# Reading a nanobody interface with a bacterial nucleotidyl transferase domain protein

Our target was a bacterial polymerase nucleotidyl transferase domain-containing protein: MPVRSLNSSVLKWPDEKSVVNSLKEWVEEIAKSQRDIKKVGYFGSYSRGDWGVGSDLDVIIVMKNTAIPFDKRSEKWDLSKIPVPVDLLIYTEDEIEKMKNSNAKFYKIVEEEIKWIYP

We began with this nanobody: QVQLQESGGGLVQAGGSLRLSCAASGSISSRYVMGWYRQAPGKEREFVAGITDEDIADYADSVKGRFTISRDNAKNTVYLQMNSLKPEDTAVYYCAVGKLLSFLALPIGSPGSLYWGQGTQVTVSS

Modelled complex:
């Protein structure tokens, strides 16, 4: 748990190092059985460094493919090991390429912000 | 809770113009994208345009050069200037607000984590 200036439980929230280490450990476990995972990264306040009390970890997983509809993909993942709430988005490689081609400006913002921690 | 109110829809002849407005009320993050989707009868809802809090905008290919999106961050209001309208632009236009990646979820399905307005009808007659 990160300690802000007062070293009290009211001001503690997990820092980037703690959260990223937990994410790396989680990915290592998941990758043992999920061969289609190509990349895992985080973005948002933890990536920018402006996280604070109540911040979520924004996570992106890129898979080779999946038959699961986009809005159902995150339901199968147990993220309780991560010490903050997680906002998980899962895309296929083809979907990433489509975003890159159709929404280049938005995609560029995302690409510059994401910190990839897997493979 | 975020509430979105669209206005500015209506009936217009082909080649004409309309300006849509959407005011967001409630607590929204300043870093949210604001934008527009549309849905024609019998078709899936599709992205039209979106704009970040730093005025970076993206457009669907079908509207580039004809539509311009803008926002007033102080009023939490987004605008869509629609010029050179075609009958193919006829649809219900929905205001949307949320995280950037939720806007990028099109066309893989319904964008998650977006707040939606009630929609405003745009009808372009030939």
């Amino acid at each position: 748990m990160p300690v802000r200036s007062l070293n009290s439980s009211v001001l503690k929230w997990p820092d980037e190092k703690s959260v990223v280490n937990s994410l790396k450990e989680w990915v290592e476990e998941i990758a043992k059985s999920q061969r289609d995972i190509k990349k895992v990264g985080y973005f948002g306040s933890y990536s920018r460094g402006d996280w604070g009390v109540g911040s979520d970890l924004d996570v992106i997983i890129v898979m080779k493919n999946t038959a699961i509809p986009f809005d159902k993909r995150s339901e199968k993942w147990d993220l309780s090991k991560i010490p903050v709430p997680v906002d998980l988005l899962i895309y296929t490689e083809d979907e990433i390429e489509k975003m890159k081609n159709s929404n280049a400006k938005f995609y560029k913002i995302v690409e510059e912000e994401i910190k990839w921690i897997y493979p | 809770q975020v509430q979105l109110q669209e206005s500015g829809g209506g009936l217009v002849q082909a080649g004409g113009s309309l300006r849509l407005s959407c005011a967001a009320s409630g607590s929204i993050s300043s870093r949210y994208v604001m934008g527009w989707y549309r849905q024609a009868p019998g078709k899936e809802r599709e992205f039209v345009a979106g704009i970040t809090d730093e005025d970076i905008a993206d457009y669907a290919d079908s509207v580039k050069g004809r539509f311009t999106i803008s926002r007033d961050n102080a009023k939490n209001t987004v605008y869509l200037q629609m010029n050179s309208l075609k009958p193919e632009d006829t649809a219900v236009y929905y205001c949307a607000v949320g995280k950037l990646l939720s806007f990028l979820a099109l066309p893989i399905g319904s964008p998650g984590s977006l707040y939606w307005g009630q929609g405003t009808q745009v009808t372009v007659s030939s």

Numbering runs sequentially along each chain, with no antibody scheme. All structures and binding effects here were computed; nothing was measured.

Let's look at the site. The target offered a largely hydrophobic helical surface around M99, F106, I109 and V110, beside F43 and the strand residues L89 and Y91. The nanobody's CDR2 lay near target K105 and F106, while CDR3 stretched from the target's acidic D58 and D87 across to F70. Every substitution was in the binder, and each variant was built on the current lead and compared with it.

## CDR2 and CDR3 along the helical surface

We start with D58N+F103L. Binder D58 touched target N103 and hydrogen-bonded to the backbone of K105 and F106, while binder F103 only grazed target F106. The variant was predicted to bind far worse. It had no reliable placement on the target, so neither substitution could be singled out.

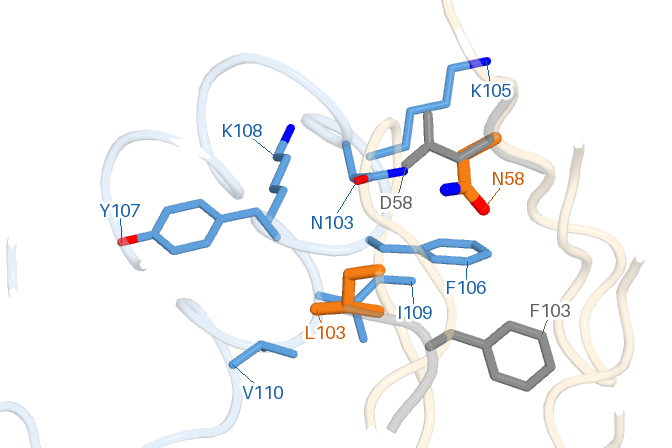
D58N+F103L laid onto the earlier pose near target N103, K105 and F106, with old side chains gray, new ones orange and target residues blue. In every panel, a dashed line is a polar contact in that particular model; the description keeps to bonds found in a majority of the models.

In I56W+L100F, the original I56 rested against target K105 and I109, and L100 against F106, I109 and V110. Predicted binding was again far worse, with no trustworthy pose. Both replacements were bulky aromatics, and either might have crowded the helix.

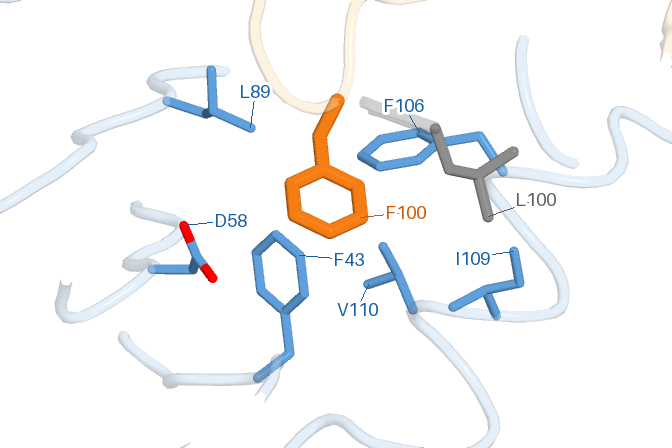
L100F with target F106, I109 and V110.

Next came A57V+P107S. A57 had only brushed target K105 and F106, and P107 had brushed K98. This variant was predicted to bind better and became the current lead. The V57 backbone hydrogen-bonded to target K105, although binder D58 lost its hold on N103 and K105. S107 made little contact, but binder L104 gained target Y107, and I108 gained K98 and M99. Removing the rigid proline may have let CDR3 settle closer.

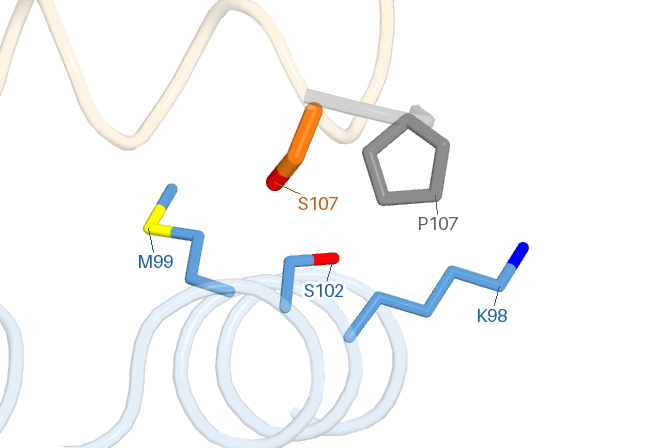
P107S, with the old binder laid onto the new pose, near target K98, M99 and S102.

What about S30M+L104K? S30 hydrogen-bonded to target R48, and L104 nestled among M99, N103, F106, Y107 and V110. The prediction was for far worse binding, and no dependable pose emerged. Putting a charge in those mostly nonpolar surroundings was probably costly, though losing the serine hydroxyl could also have mattered.

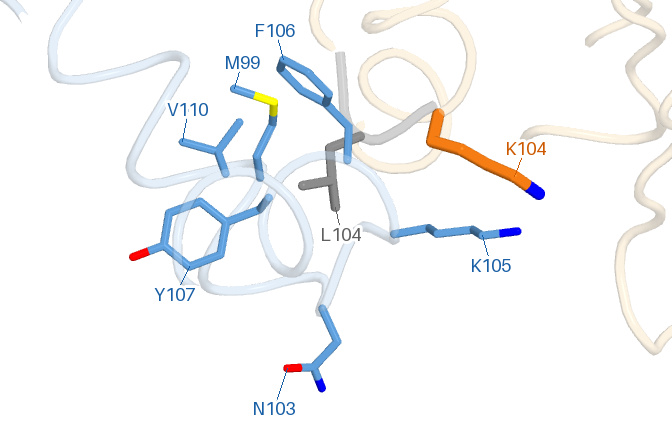
L104K among target M99, N103, F106, Y107 and V110.

V57T+D58L changed the valine whose backbone bonded to target K105 and the aspartate lying against F106. It too was predicted to bind far worse, and its placement was uncertain. Leucine has no polar side-chain atoms, which may have been a poor match for the backbone groups nearby.

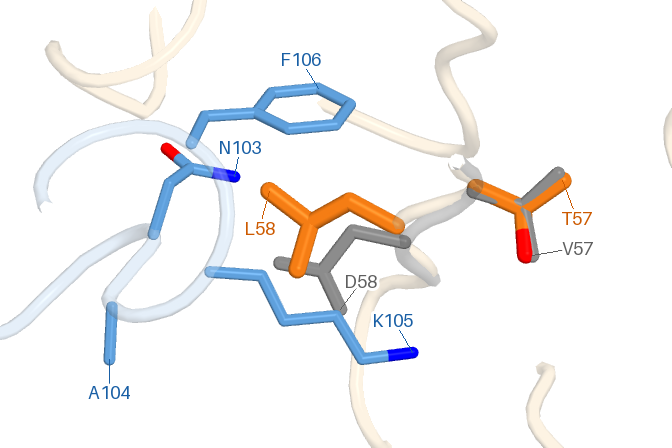
V57T+D58L laid onto the earlier pose, beside target N103, K105 and F106.

## The strand face and the neighboring helix

Now take L101F+S110L. L101 sat on target F43, L89 and Y91, and S110 touched F70. The pair was predicted to bind better and was carried forward. F101 kept the leucine's partners and added I60, M99, V110 and I114, while L110 extended to Y91 and E95. Binder A105 and I108 gave up contact with Y91. Both new side chains probably covered more nonpolar surface, though their contributions were not separated.

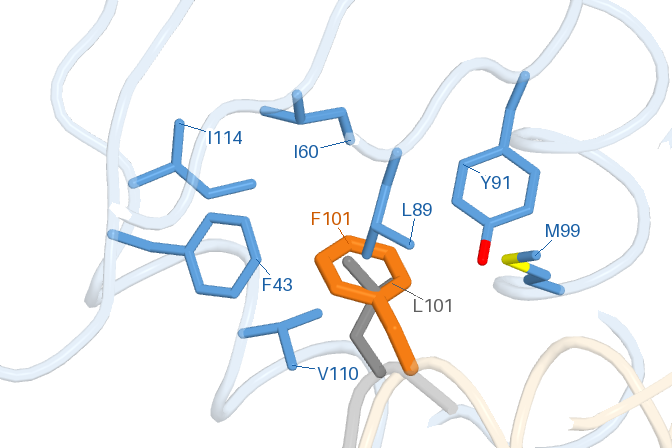
L101F with target F43, I60, L89, Y91, M99, V110 and I114.

I56L+L100I swapped isomers at I56, then touching target I109, and at L100, against F106, I109 and V110. Predicted binding was about the same, and the current lead stayed. L56 added K105, I100 kept the same partners, and binder L104 lost target V110. Similar size and hydrophobicity apparently sufficed at both positions.

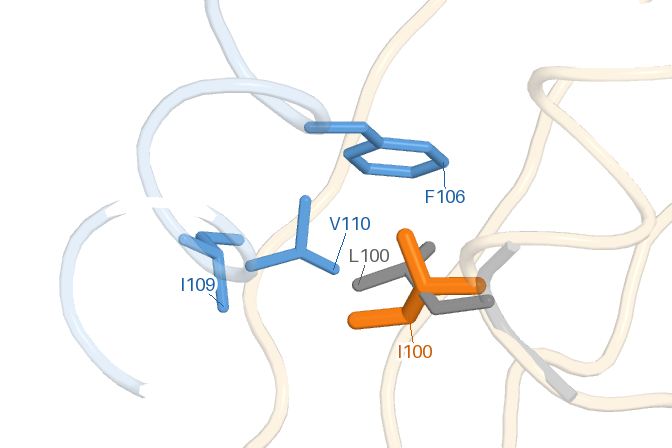
L100I against target F106, I109 and V110.

## Around target S102, N103 and K105

V57T+D58N paired two substitutions we have met separately. V57 still bonded through its backbone to target K105, and binder D58 touched K105 and F106. This combination was predicted to bind better, making it the current lead. T57 preserved the backbone bond, and N58 hydrogen-bonded to target N103 while staying against F106; F101 lost M99. The new bond plausibly helped. The result also cast suspicion on the earlier partners, F103L and D58L, although the surrounding sequence had changed since.

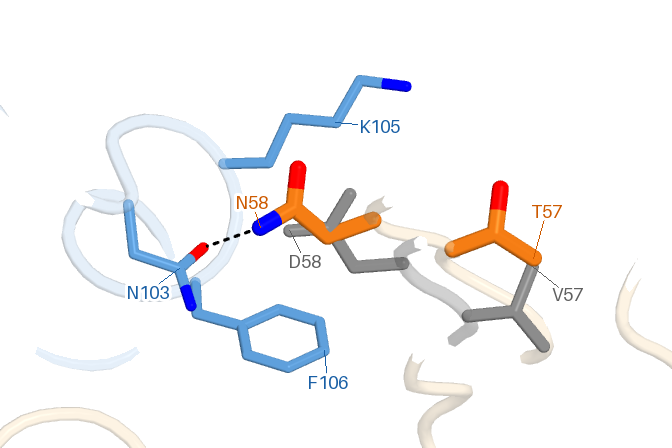
V57T+D58N beside target N103, K105 and F106.

T57N+S107V replaced the threonine bonded to target K105 and the serine that now hydrogen-bonded to S102. The variant was predicted to bind worse. N57 kept the backbone bond and F101 regained M99, but V107 merely skimmed S102. The missing hydroxyl was a likely cost, though N57 may have contributed.

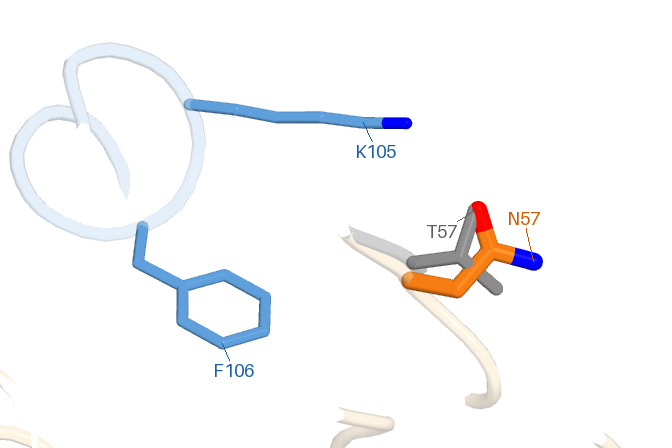
T57N near target K105 and F106.

## The hydrophobic side chains of CDR3

Consider F101Y+L110M. F101 contacted target F43, I60, L89, Y91 and V110, and L110 contacted F70, Y91 and E95. Binding was predicted to be far worse. Yet both replacements kept those partners, and binder S30 gained a hydrogen bond to target R48, so the contacts did not explain the drop. One possibility was that the tyrosine hydroxyl sat poorly in a nonpolar pocket.

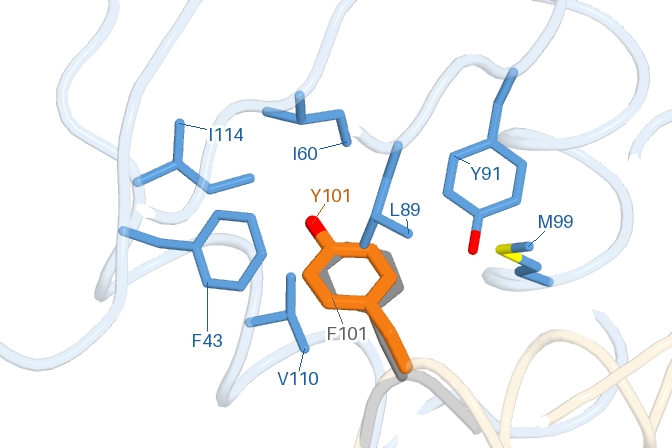
F101Y with target F43, I60, L89, Y91 and V110.

F101N+I108L changed the same phenylalanine along with I108, which lay on target E95, K98 and M99. This variant was also predicted to bind far worse, and could not be placed with confidence. Small, polar asparagine seemed the likelier cause, since it would leave a hydrophobic pocket underfilled.

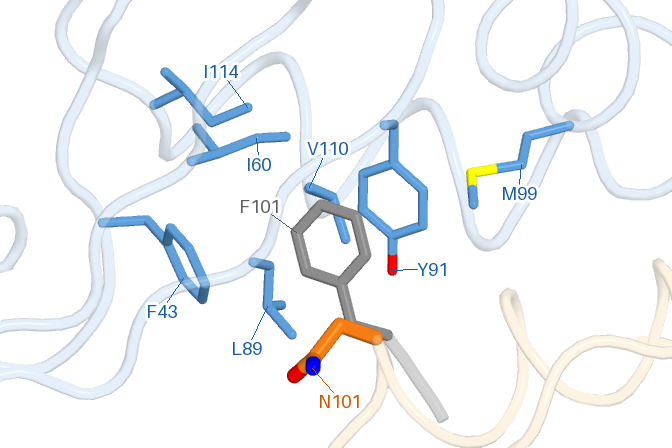
F101N with target F43, I60, L89, Y91 and V110.

With L100F+L110E, we return to the leucine on target F106, I109 and V110 and the one on F70, Y91 and E95. Far worse binding was predicted, without a credible pose. A ring at position 100 may have been too large, and glutamate at 110 could have been repelled by target E95.

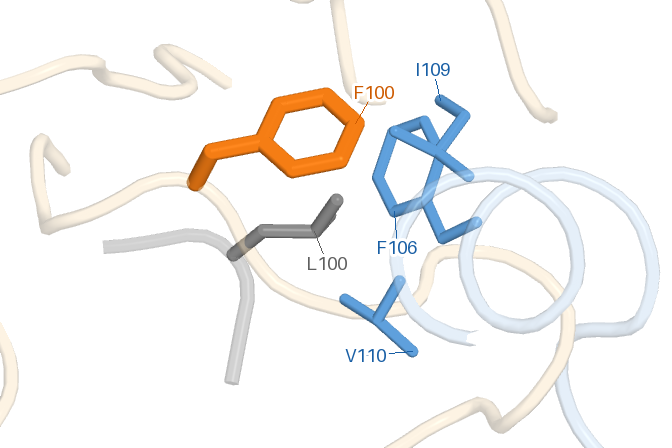
L100F laid onto the earlier pose, against target F106, I109 and V110.

L104I+I108F altered the residues covering target M99 from either side: L104 also touched N103, F106, Y107 and V110, and I108 touched E95 and K98. The pair was predicted to bind far worse. I104 lost M99 and V110, F108 lost E95, and binder S107 lost its bond to target S102, although A105 gained Y91. Shape apparently mattered here as well as hydrophobicity.

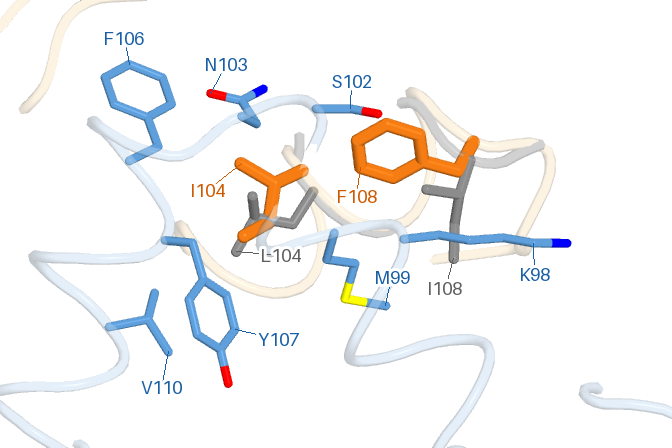
L104I+I108F near target K98, M99, S102, F106 and V110.

## Target D87 and the surroundings of F106

In N58D+K99S, the outgoing N58 hydrogen-bonded to target N103, and K99 formed a salt bridge with D87. Here the prediction was far worse binding. Binder D58 touched target K105 and F106 without the N103 bond, and S99 found no stable partner. Binder L104, S107 and I108 also lost contacts, while A105 gained Y91. Earlier leads had tolerated aspartate at 58, so the lost salt bridge probably accounted for much of the drop.

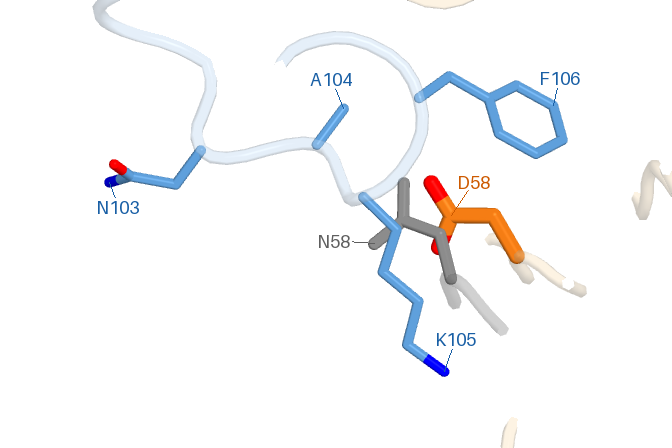
N58D beside target N103, K105 and F106.

L100F+F103S combined changes at L100, against target F106, I109 and V110, and at binder F103, which had only glancing contact with F106. It was predicted to bind far worse, with its pose unresolved. Every variant containing L100F had fared this way, but so had both that replaced F103, and neither change was tested alone. Perhaps F103 supported the loop's shape.

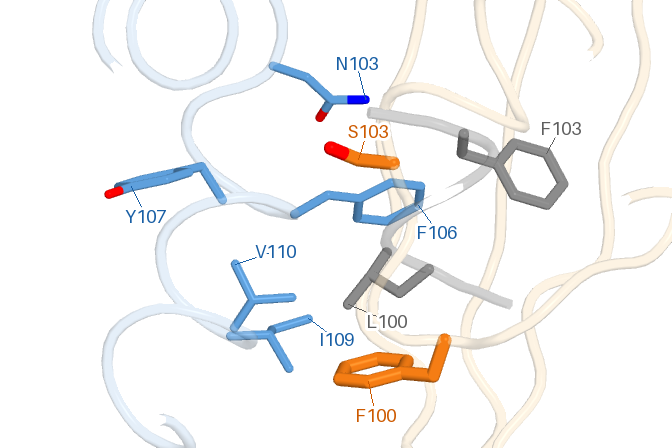
L100F+F103S laid onto the earlier pose, near target F106, I109 and V110.

## What this target asks of a binder

The best design carried A57T+D58N+L101F+P107S+S110L and was predicted to bind far better than the start, with a confidently modelled interface: QVQLQESGGGLVQAGGSLRLSCAASGSISSRYVMGWYRQAPGKEREFVAGITDEDITNYADSVKGRFTISRDNAKNTVYLQMNSLKPEDTAVYYCAVGKLFSFLALSIGLPGSLYWGQGTQVTVSS

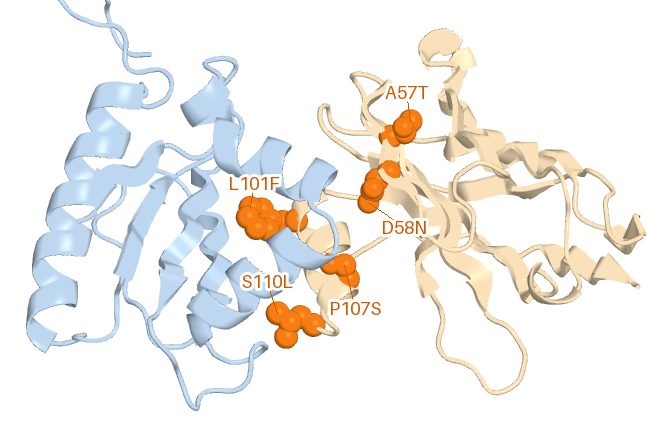
The final complex, with the target pale blue, the binder pale orange and side chains that differ from the start as orange spheres.

Because substitutions came in pairs, the preferences at individual positions are inferences. The predictions favored a closely fitted hydrophobic CDR3: leucine or isoleucine at 100 against target F106, I109 and V110, phenylalanine at 101 over F43, I60, L89 and Y91, and leucine at 104 between M99 and F106. Binder I108 covered target K98 and M99, and L110 covered F70 and Y91.

Around that core, they favored well-placed polar partners: binder K99 for target D87, S107 for S102, and N58 for N103, with the T57 backbone bonded to K105. Position 56 accepted isoleucine or leucine beside target I109.

They argued against larger aromatics at binder positions 56, 100 and 108, polar groups at 101, charges at 104 or 110, and leucine at 58. They also favored keeping binder K99 and F103, even though the latter hardly met the target.